# A nanobody against an Acholeplasma laidlawii SprT-like protein

The target, an SprT-like domain-containing protein: MNNEKIIDIGTQIVSKILDFPIPELYIIEQSKLPNKEITGIYSFGENEIIFNEEWVNRSQWIEVIITVFHEMRHAYQGYCIRTKNRESAETIKAWESEINCYIMPSGKNNGIDDKSYLTQEIEIDAIAFAHWIVKKEFDLKTVIPDLIKKKVNEKIKTFEIIGITQINL

The starting nanobody: QVQLVETGGGLVQPGGSLRLSCTASGFSISKKAMTWYRQAPGKQRELVAVIFTLSELKNYTDSVRGRFTISRDNTKNMVYLQMNSLKPEDTAVYYCNVFQGSSWGQGTQVTVSS

The two are predicted to dock like this:
Amino acid sequence: MNNEKIIDIGTQIVSKILDFPIPELYIIEQSKLPNKEITGIYSFGENEIIFNEEWVNRSQWIEVIITVFHEMRHAYQGYCIRTKNRESAETIKAWESEINCYIMPSGKNNGIDDKSYLTQEIEIDAIAFAHWIVKKEFDLKTVIPDLIKKKVNEKIKTFEIIGITQINL
Amino acid sequence: QVQLVETGGGLVQPGGSLRLSCTASGFSISKKAMTWYRQAPGKQRELVAVIFTLSELKNYTDSVRGRFTISRDNTKNMVYLQMNSLKPEDTAVYYCNVFQGSSWGQGTQVTVSS
């Protein structure tokens, strides 16, 4: 299965679990991106996800799909902010406030070593969600940066509790 | 030992139906995305259908969409493929597997011929 199909499947998985529309998706030549280290990125302003074509073509399927889960979680955060729905007002305000002061990744190692990027709550949420989905859908484990491992694991536990309750209701 | 055993193949006329079954042993399918693949003579093995666990999403290759249905019974550790409106181009050996898995069973032959 090629990685463009993996992107399609990954977006459908998250859209179905979280029940929200898939944003516009683009696969863009690396030479046309502002930074060649970009793999995938969600734009809150444009409500779109952009993938680096060269990265898509060279990467393993699991690396691609976890990135899709991560960016789709950001798309969900944007959806909640625009609709004022699905999450508590406190959560939505916290996400909205952080997006207004958003710290972009350094563009190296997918931000794994980028403390300012990784410690943002919207990034903790997206990383935790992506690891949770990979575990639940495929029974696979992925690497969490040590800097944020405790916060991410705590967030995963909340998804496990909420997920069971929400799915059964 | 992990095993996948496919059954339910046979000879059928165009427009006919078959139901394939896959019995898994040595692991629980409840935690795995499960697939059906097929291989026609002289062709590469291709994905036919996939069923996911948490989302319960089902995805199909375009040539079978609307005719085939993948399903699972986690309590029996079984995966199914209901094949309707069969065409000669559906003739192949059918295999089940874990999503992106590399270990294959014997498969079950489906032959669609007038």

The site was largely helical. One stretch of the target supplied Ile6, Ile9, Gln12, Ile13, Lys16 and Ile17, and another ran from Trp132 to Phe138, followed by the loop residue Asp139. Met1 and Trp61 completed the surface. The nanobody, or binder, set its CDR1 loop beside Phe138 and Asp139, CDR2 across both helical stretches, and CDR3 against Met1, Ile6, Trp61 and Phe138. Its residues are numbered sequentially, not by an antibody scheme.

All structures and effects described here came from comparing computer predictions, and none was measured. Each candidate was built from the best design so far, called the reference, and judged against it.

## CDR2 and the neighboring CDR1

The first candidate combined E56G and N59H, and the modelled interaction got stronger. Binder Asn59 had hydrogen-bonded to target Lys5, whereas His59 lay against Ile9, plausibly because a flat ring covers an aliphatic side chain well. Position 56 lost its backbone hydrogen bond to target Lys16. Elsewhere, binder Phe52 gained contact with target Glu137, and binder Arg65 no longer sat near the like charge of Lys5. This comparison alone could not apportion the credit, and both swaps entered the reference.

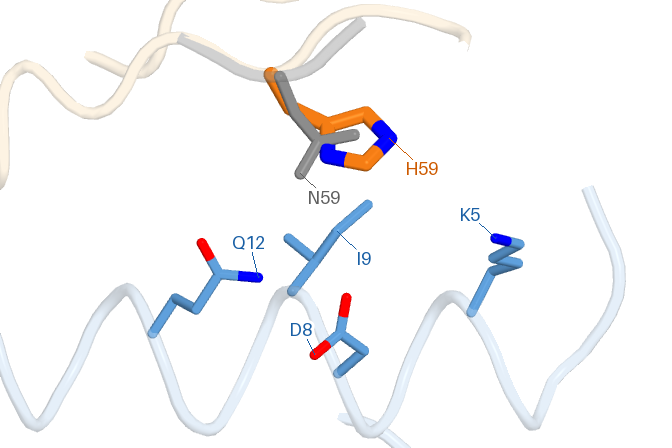
N59H near target Lys5, Asp8, Ile9 and Gln12, with the old side chain gray, the new one orange and target residues blue. In every panel, a dashed line is a polar contact in that particular model; only those that persist from model to model count as bonds in the text.

K31I together with H59N was predicted to be deleterious. Binder Ile31 touched target Asp139 and bonded to it backbone to backbone, just as lysine had. Asn59, however, only grazed Ile9 and Gln12 on the target. Losing the histidine's packing was the more visible cost, although the isoleucine may have contributed. The reference stayed as it was.

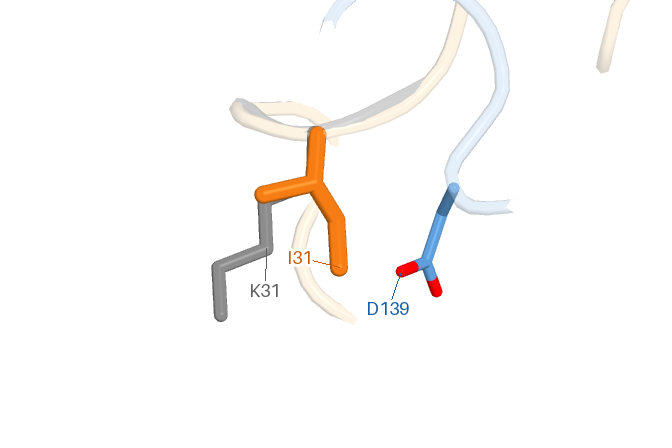
K31I beside target Asp139.

T53A was computed to be favorable. Binder Thr53 had hydrogen-bonded to target Glu137 and to the backbone of Lys136 and Glu137. Alanine gave up those side-chain bonds, kept its own backbone bond to Glu137 and rested against that residue. Binder Gly56 also bonded to target Lys16, while Ser55 lost contact with Ile13. A hydroxyl must shed water to enter an interface, so its bonds may have been worth less than the fit of a smaller residue. Ala53 was carried forward.

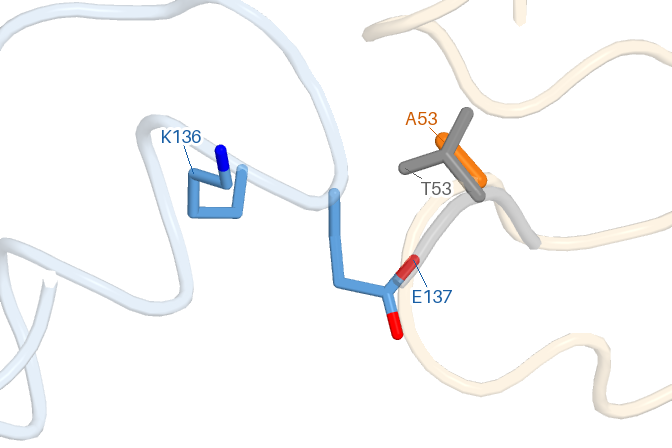
T53A beside target Lys136 and Glu137.

With L57Q, the modelled interaction got much weaker. Binder Leu57 had lain across target Gln12, Ile13 and Lys16. Glutamine reached the backbone of Gln12 with a hydrogen bond but left Ile13, and the binder also lost contacts from Gly56 to Lys16 and from His59 to Lys5. A new polar bond apparently could not replace nonpolar cover for the isoleucine. Leucine stayed.

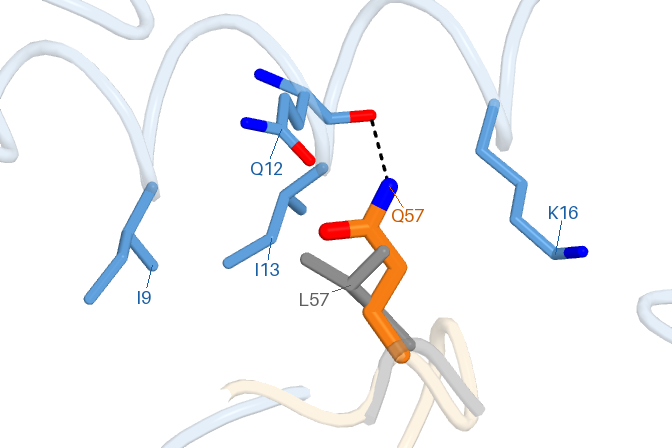
L57Q among target Ile9, Gln12, Ile13 and Lys16.

The reversal G56E was predicted to be neutral, and glycine was retained. Either binder residue bonded to target Lys16 through its backbone, which needs no particular side chain, and glutamate formed no salt bridge with the lysine. This indifference suggested that N59H had supplied the first candidate's gain, though the background now included Ala53.

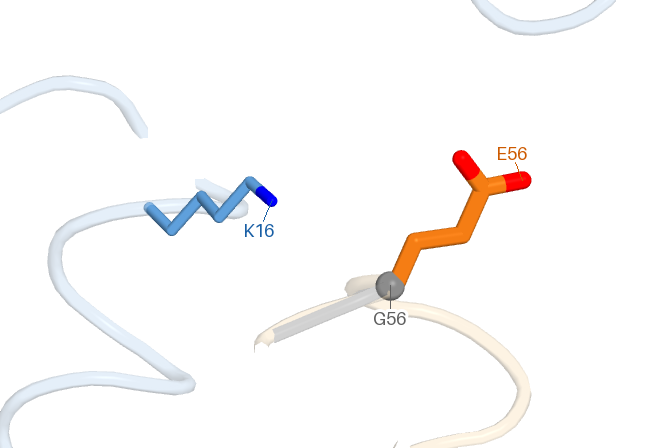
G56E beside target Lys16.

Pairing K32I with L54I was computed to be unfavorable. Binder Lys32 had formed a salt bridge with target Asp139, which the uncharged isoleucine exchanged for contact with Phe138. Neighboring Lys31 stopped packing against Asp139 too. Binder Ile54 kept the leucine's contacts with target Trp132, Lys136 and Glu137, but missed Ile17 and Ile167, perhaps because isoleucine branches closer to the backbone. Either swap could have caused the decline, and neither was kept.

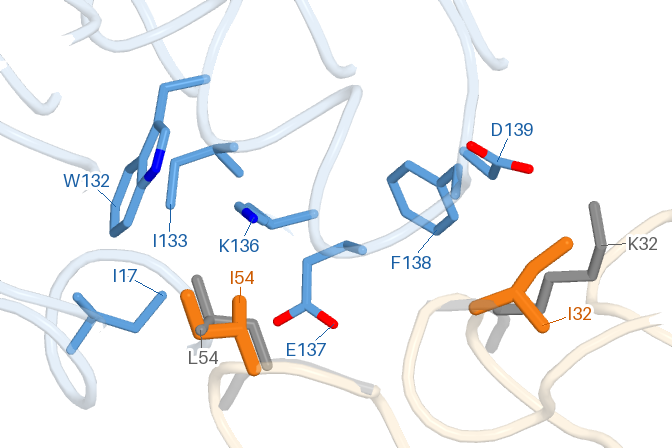
L54I and K32I with target Ile17, Trp132, Ile133 and Lys136 through Asp139.

## CDR2 between the target helices

F52Y was predicted to be strongly deleterious. Binder Phe52 had spanned both helical stretches, touching target Ile9, Ile13, Glu137 and Phe138. Tyrosine held the hydrophobic partners but lost Glu137, and the bond from binder Gly56 to target Lys16 disappeared. The added hydroxyl gained no hydrogen bond to the target, so it may have crowded a snug, mostly nonpolar space. The reference kept phenylalanine.

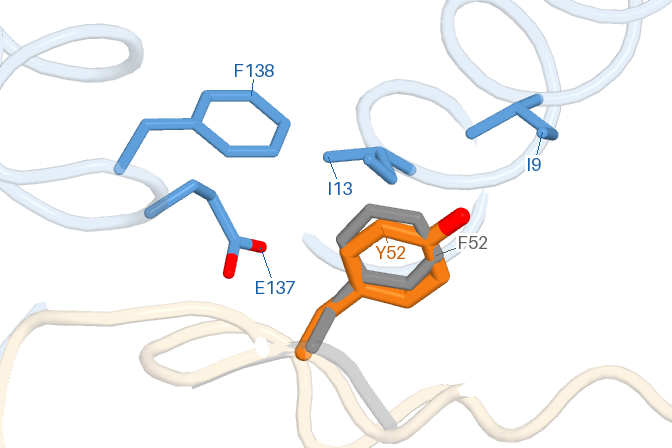
F52Y among target Ile9, Ile13, Glu137 and Phe138.

The modelled interaction weakened with S55R. Binder Ser55 had touched target Ile17, bonded through its backbone to Lys16 and Glu137, and offered its hydroxyl to Glu137. Arginine lost these bonds and merely brushed Lys16, Ile17 and Ile167. CDR3 picked up contacts with target Met1, Ile6 and Ile9, but the Lys32 salt bridge broke, binder Phe52 left Phe138, and Leu54 left Lys136. Such scattered changes suggested that the long side chain had shifted the whole binder. Serine remained.

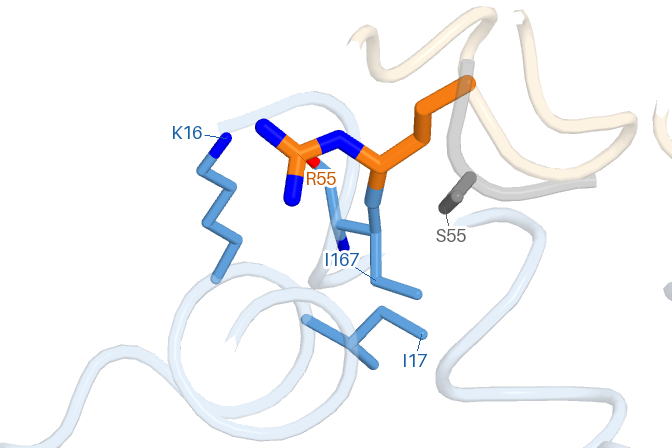
S55R near target Lys16, Ile17 and Ile167, with the old binder laid onto the new pose.

L57V left the modelled interaction essentially unchanged. Like leucine, valine contacted target Gln12, Ile13 and Lys16. Binder Ser55 regained Ile13, while Gly56 lost its bond to Lys16. Set beside the glutamine result, this implied that nonpolar contact with Ile13 mattered more than the exact length of the side chain. The reference kept Leu57.

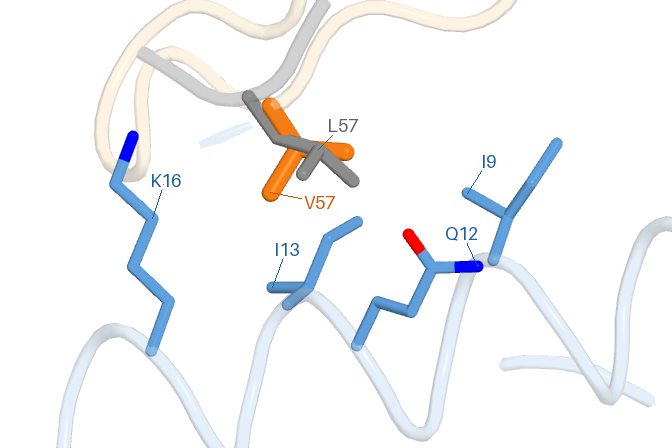
L57V among target Ile9, Gln12, Ile13 and Lys16.

## CDR1 and CDR2 around target Asp139 and Glu137

A candidate carrying K32F and A33G was computed to be unfavorable. Binder Phe32 still touched target Asp139 but could not form a salt bridge. Gly33 preserved the backbone bond to target Glu137, yet lacked the methyl group that had met Phe138. Binder Lys31 and Gly56 also lost backbone bonds to Asp139 and Lys16, respectively, and Ala53 stopped packing on Glu137. With a charge and a methyl removed together, their costs could not be separated, and both swaps were dropped.

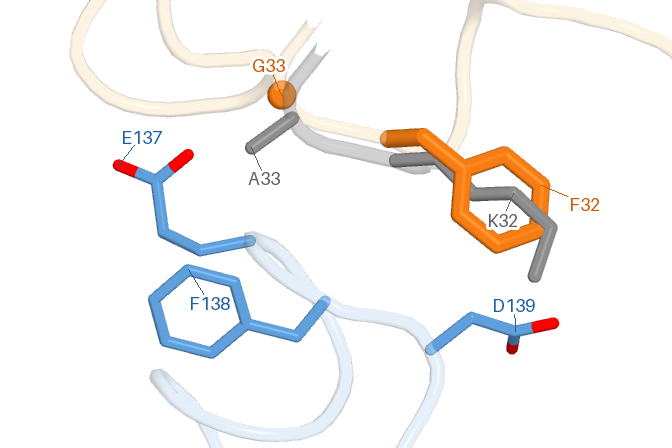
K32F and A33G beside target Glu137, Phe138 and Asp139.

K31S was predicted to be beneficial. Binder Ser31 made the same backbone bonds to target Phe138 and Asp139 as lysine, and still rested against Asp139. The only difference elsewhere was the loss of the Gly56 bond to Lys16, so the contacts did not explain the gain. Removing a positive charge near target Lys135 and Lys136 was one possible reason. This candidate became the reference.

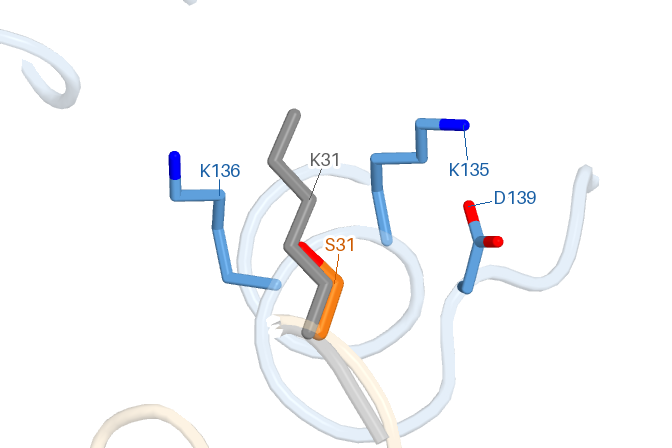
K31S near target Lys135, Lys136 and Asp139.

Under S31N and L54R, the modelled interaction got weaker. Binder Asn31 retained the serine's contacts and added target Lys136. Arg54 reached the same partners as leucine, including target Ile17 and Trp132, but brought a positive charge close to Lys136. Repulsion beside a partly hydrophobic patch was a plausible cause, although the arginine was not tried alone. Neither swap was adopted.

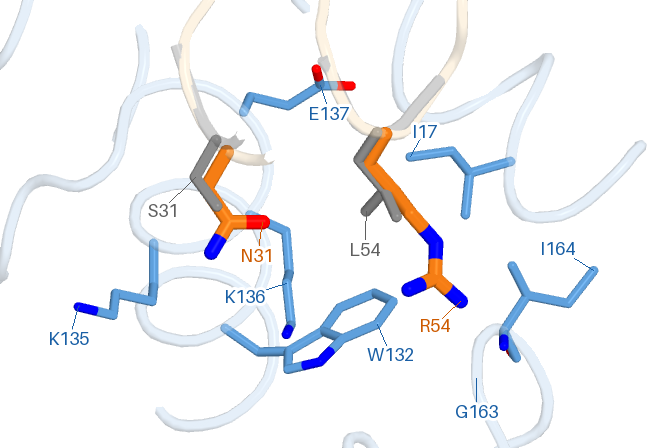
L54R and S31N with target Ile17, Trp132, Lys135, Lys136, Glu137, Gly163 and Ile164.

## CDR3 and the rest of the binding face

S55T combined with Q100V was computed to be highly unfavorable. Binder Thr55 kept the serine's hydrogen bonds and added packing against target Glu137, while Val100 touched target Trp61 as glutamine had. Binder Leu47 gained contact with Met1, and Ser31 lost its backbone bond to Phe138. These modest changes did not account for so large a drop, nor show which swap was responsible. The reference was unchanged.

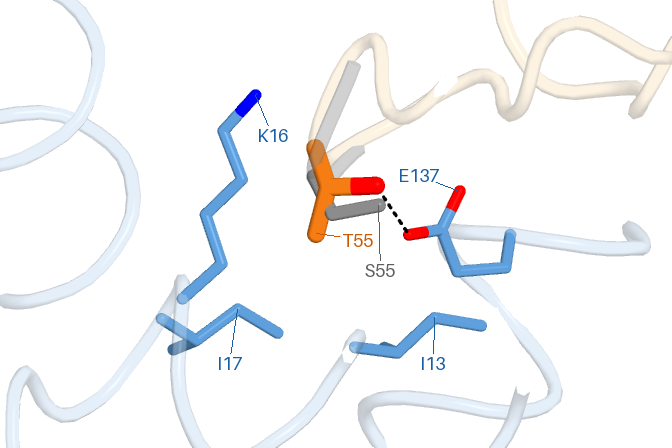
S55T among target Ile13, Lys16, Ile17 and Glu137.

F99H was predicted to be severely deleterious. Binder Phe99 had nestled among target Met1, Ile6, Trp61 and Phe138, all hydrophobic. With histidine, the binder could not be placed reliably, so no new contacts could be read. A smaller, more polar ring probably suited this cluster poorly, and the swap was discarded.

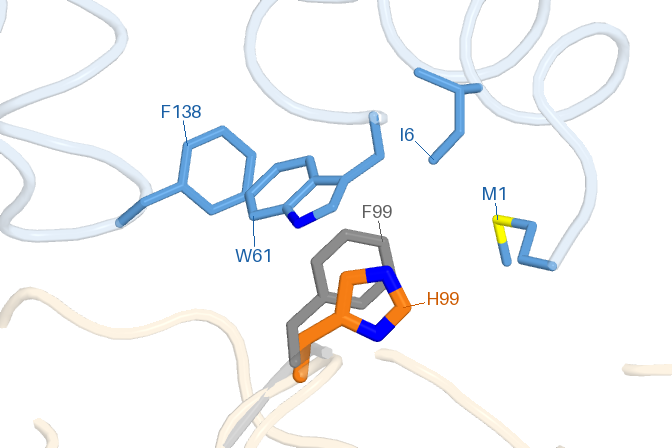
F99H with target Met1, Ile6, Trp61 and Phe138, the variant laid onto the earlier design's pose.

For F52N with H59F, the modelled interaction was far weaker. Both original binder residues had touched target Ile9, and Phe52 had also reached Ile13, Glu137 and Phe138. The predicted arrangement of the new complex was too uncertain to interpret. Replacing a large nonpolar ring with a small amide seemed the likelier cause, given the sensitivity of position 52 to tyrosine, but Phe59 could not be judged separately. Both were set aside.

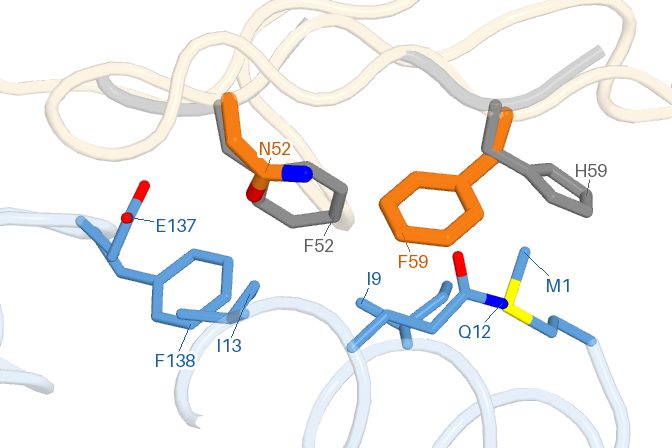
F52N and H59F with target Met1, Ile9, Gln12, Ile13, Glu137 and Phe138.

S31H was computed to make no real difference. Binder His31 packed against target Lys136 instead of Asp139 and preserved the backbone bonds to Phe138 and Asp139. Since a ring did about as well as serine, small size alone was unlikely to explain the earlier gain over lysine. Ser31 stayed in the reference.

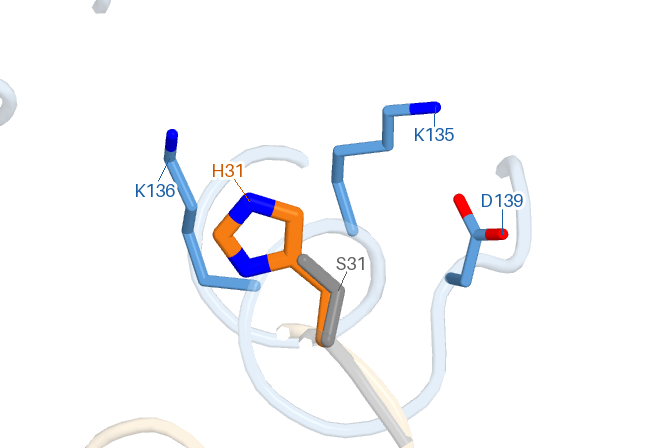
S31H near target Lys135, Lys136 and Asp139.

F99L made the modelled interaction much weaker. Binder Leu99 touched only target Phe138, giving up Met1, Ile6 and Trp61, and binder Lys32 no longer packed against Asp139. Leucine is hydrophobic but smaller, and histidine is aromatic but polar, so this position appeared to need a large nonpolar ring. Phe99 was retained.

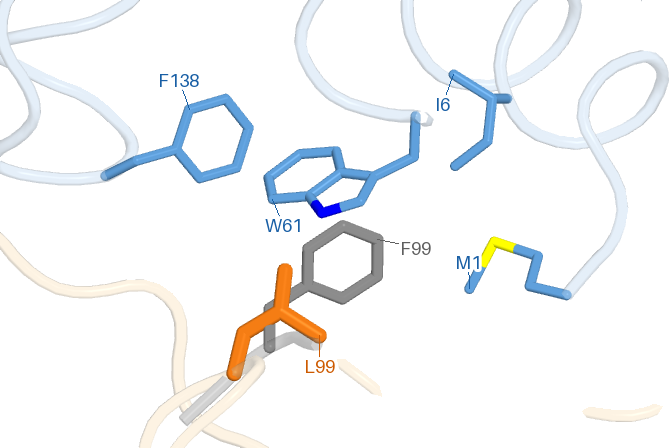
F99L among target Met1, Ile6, Trp61 and Phe138.

## What the target asked of a binder

The best design overall carried K31S, T53A, E56G and N59H. Its modelled interaction was far stronger than that of the starting nanobody, and its interface was predicted with confidence.

Its sequence: QVQLVETGGGLVQPGGSLRLSCTASGFSISSKAMTWYRQAPGKQRELVAVIFALSGLKHYTDSVRGRFTISRDNTKNMVYLQMNSLKPEDTAVYYCNVFQGSSWGQGTQVTVSS

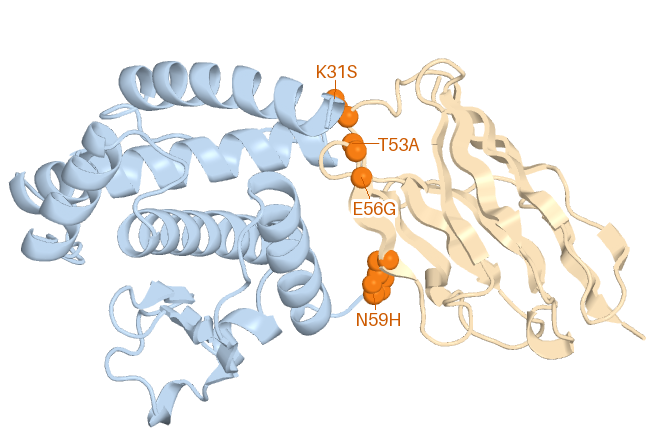
The final complex, with the target pale blue, the binder pale orange and side chains that differ from the start as orange spheres.

The predictions favored a hydrophobic core built on binder Phe52, against target Ile9, Ile13 and Phe138, and binder Phe99, against Met1, Ile6, Trp61 and Phe138. Every candidate that replaced either ring fared much worse. Beside them, position 57 suited leucine or valine over target Ile13, and histidine at 59 appeared useful against Ile9.

Around target Glu137, the predictions preferred alanine at binder position 53 and serine at 55, in a loop held largely by backbone hydrogen bonds. Position 31 also bonded through its backbone, with serine favored over lysine and histidine about equal to serine, while 56 accepted glycine or glutamate. Paired swaps gave more tentative support for keeping binder Lys32 opposite Asp139, Ala33 against Phe138, Leu54 against Ile17 and Trp132, and Gln100 beside Trp61.

The changes to avoid, by these predictions, were shrinking either phenylalanine or making it more polar, putting a polar amide at 57, forcing a long side chain into 55 and, probably, placing a positive charge next to target Lys136.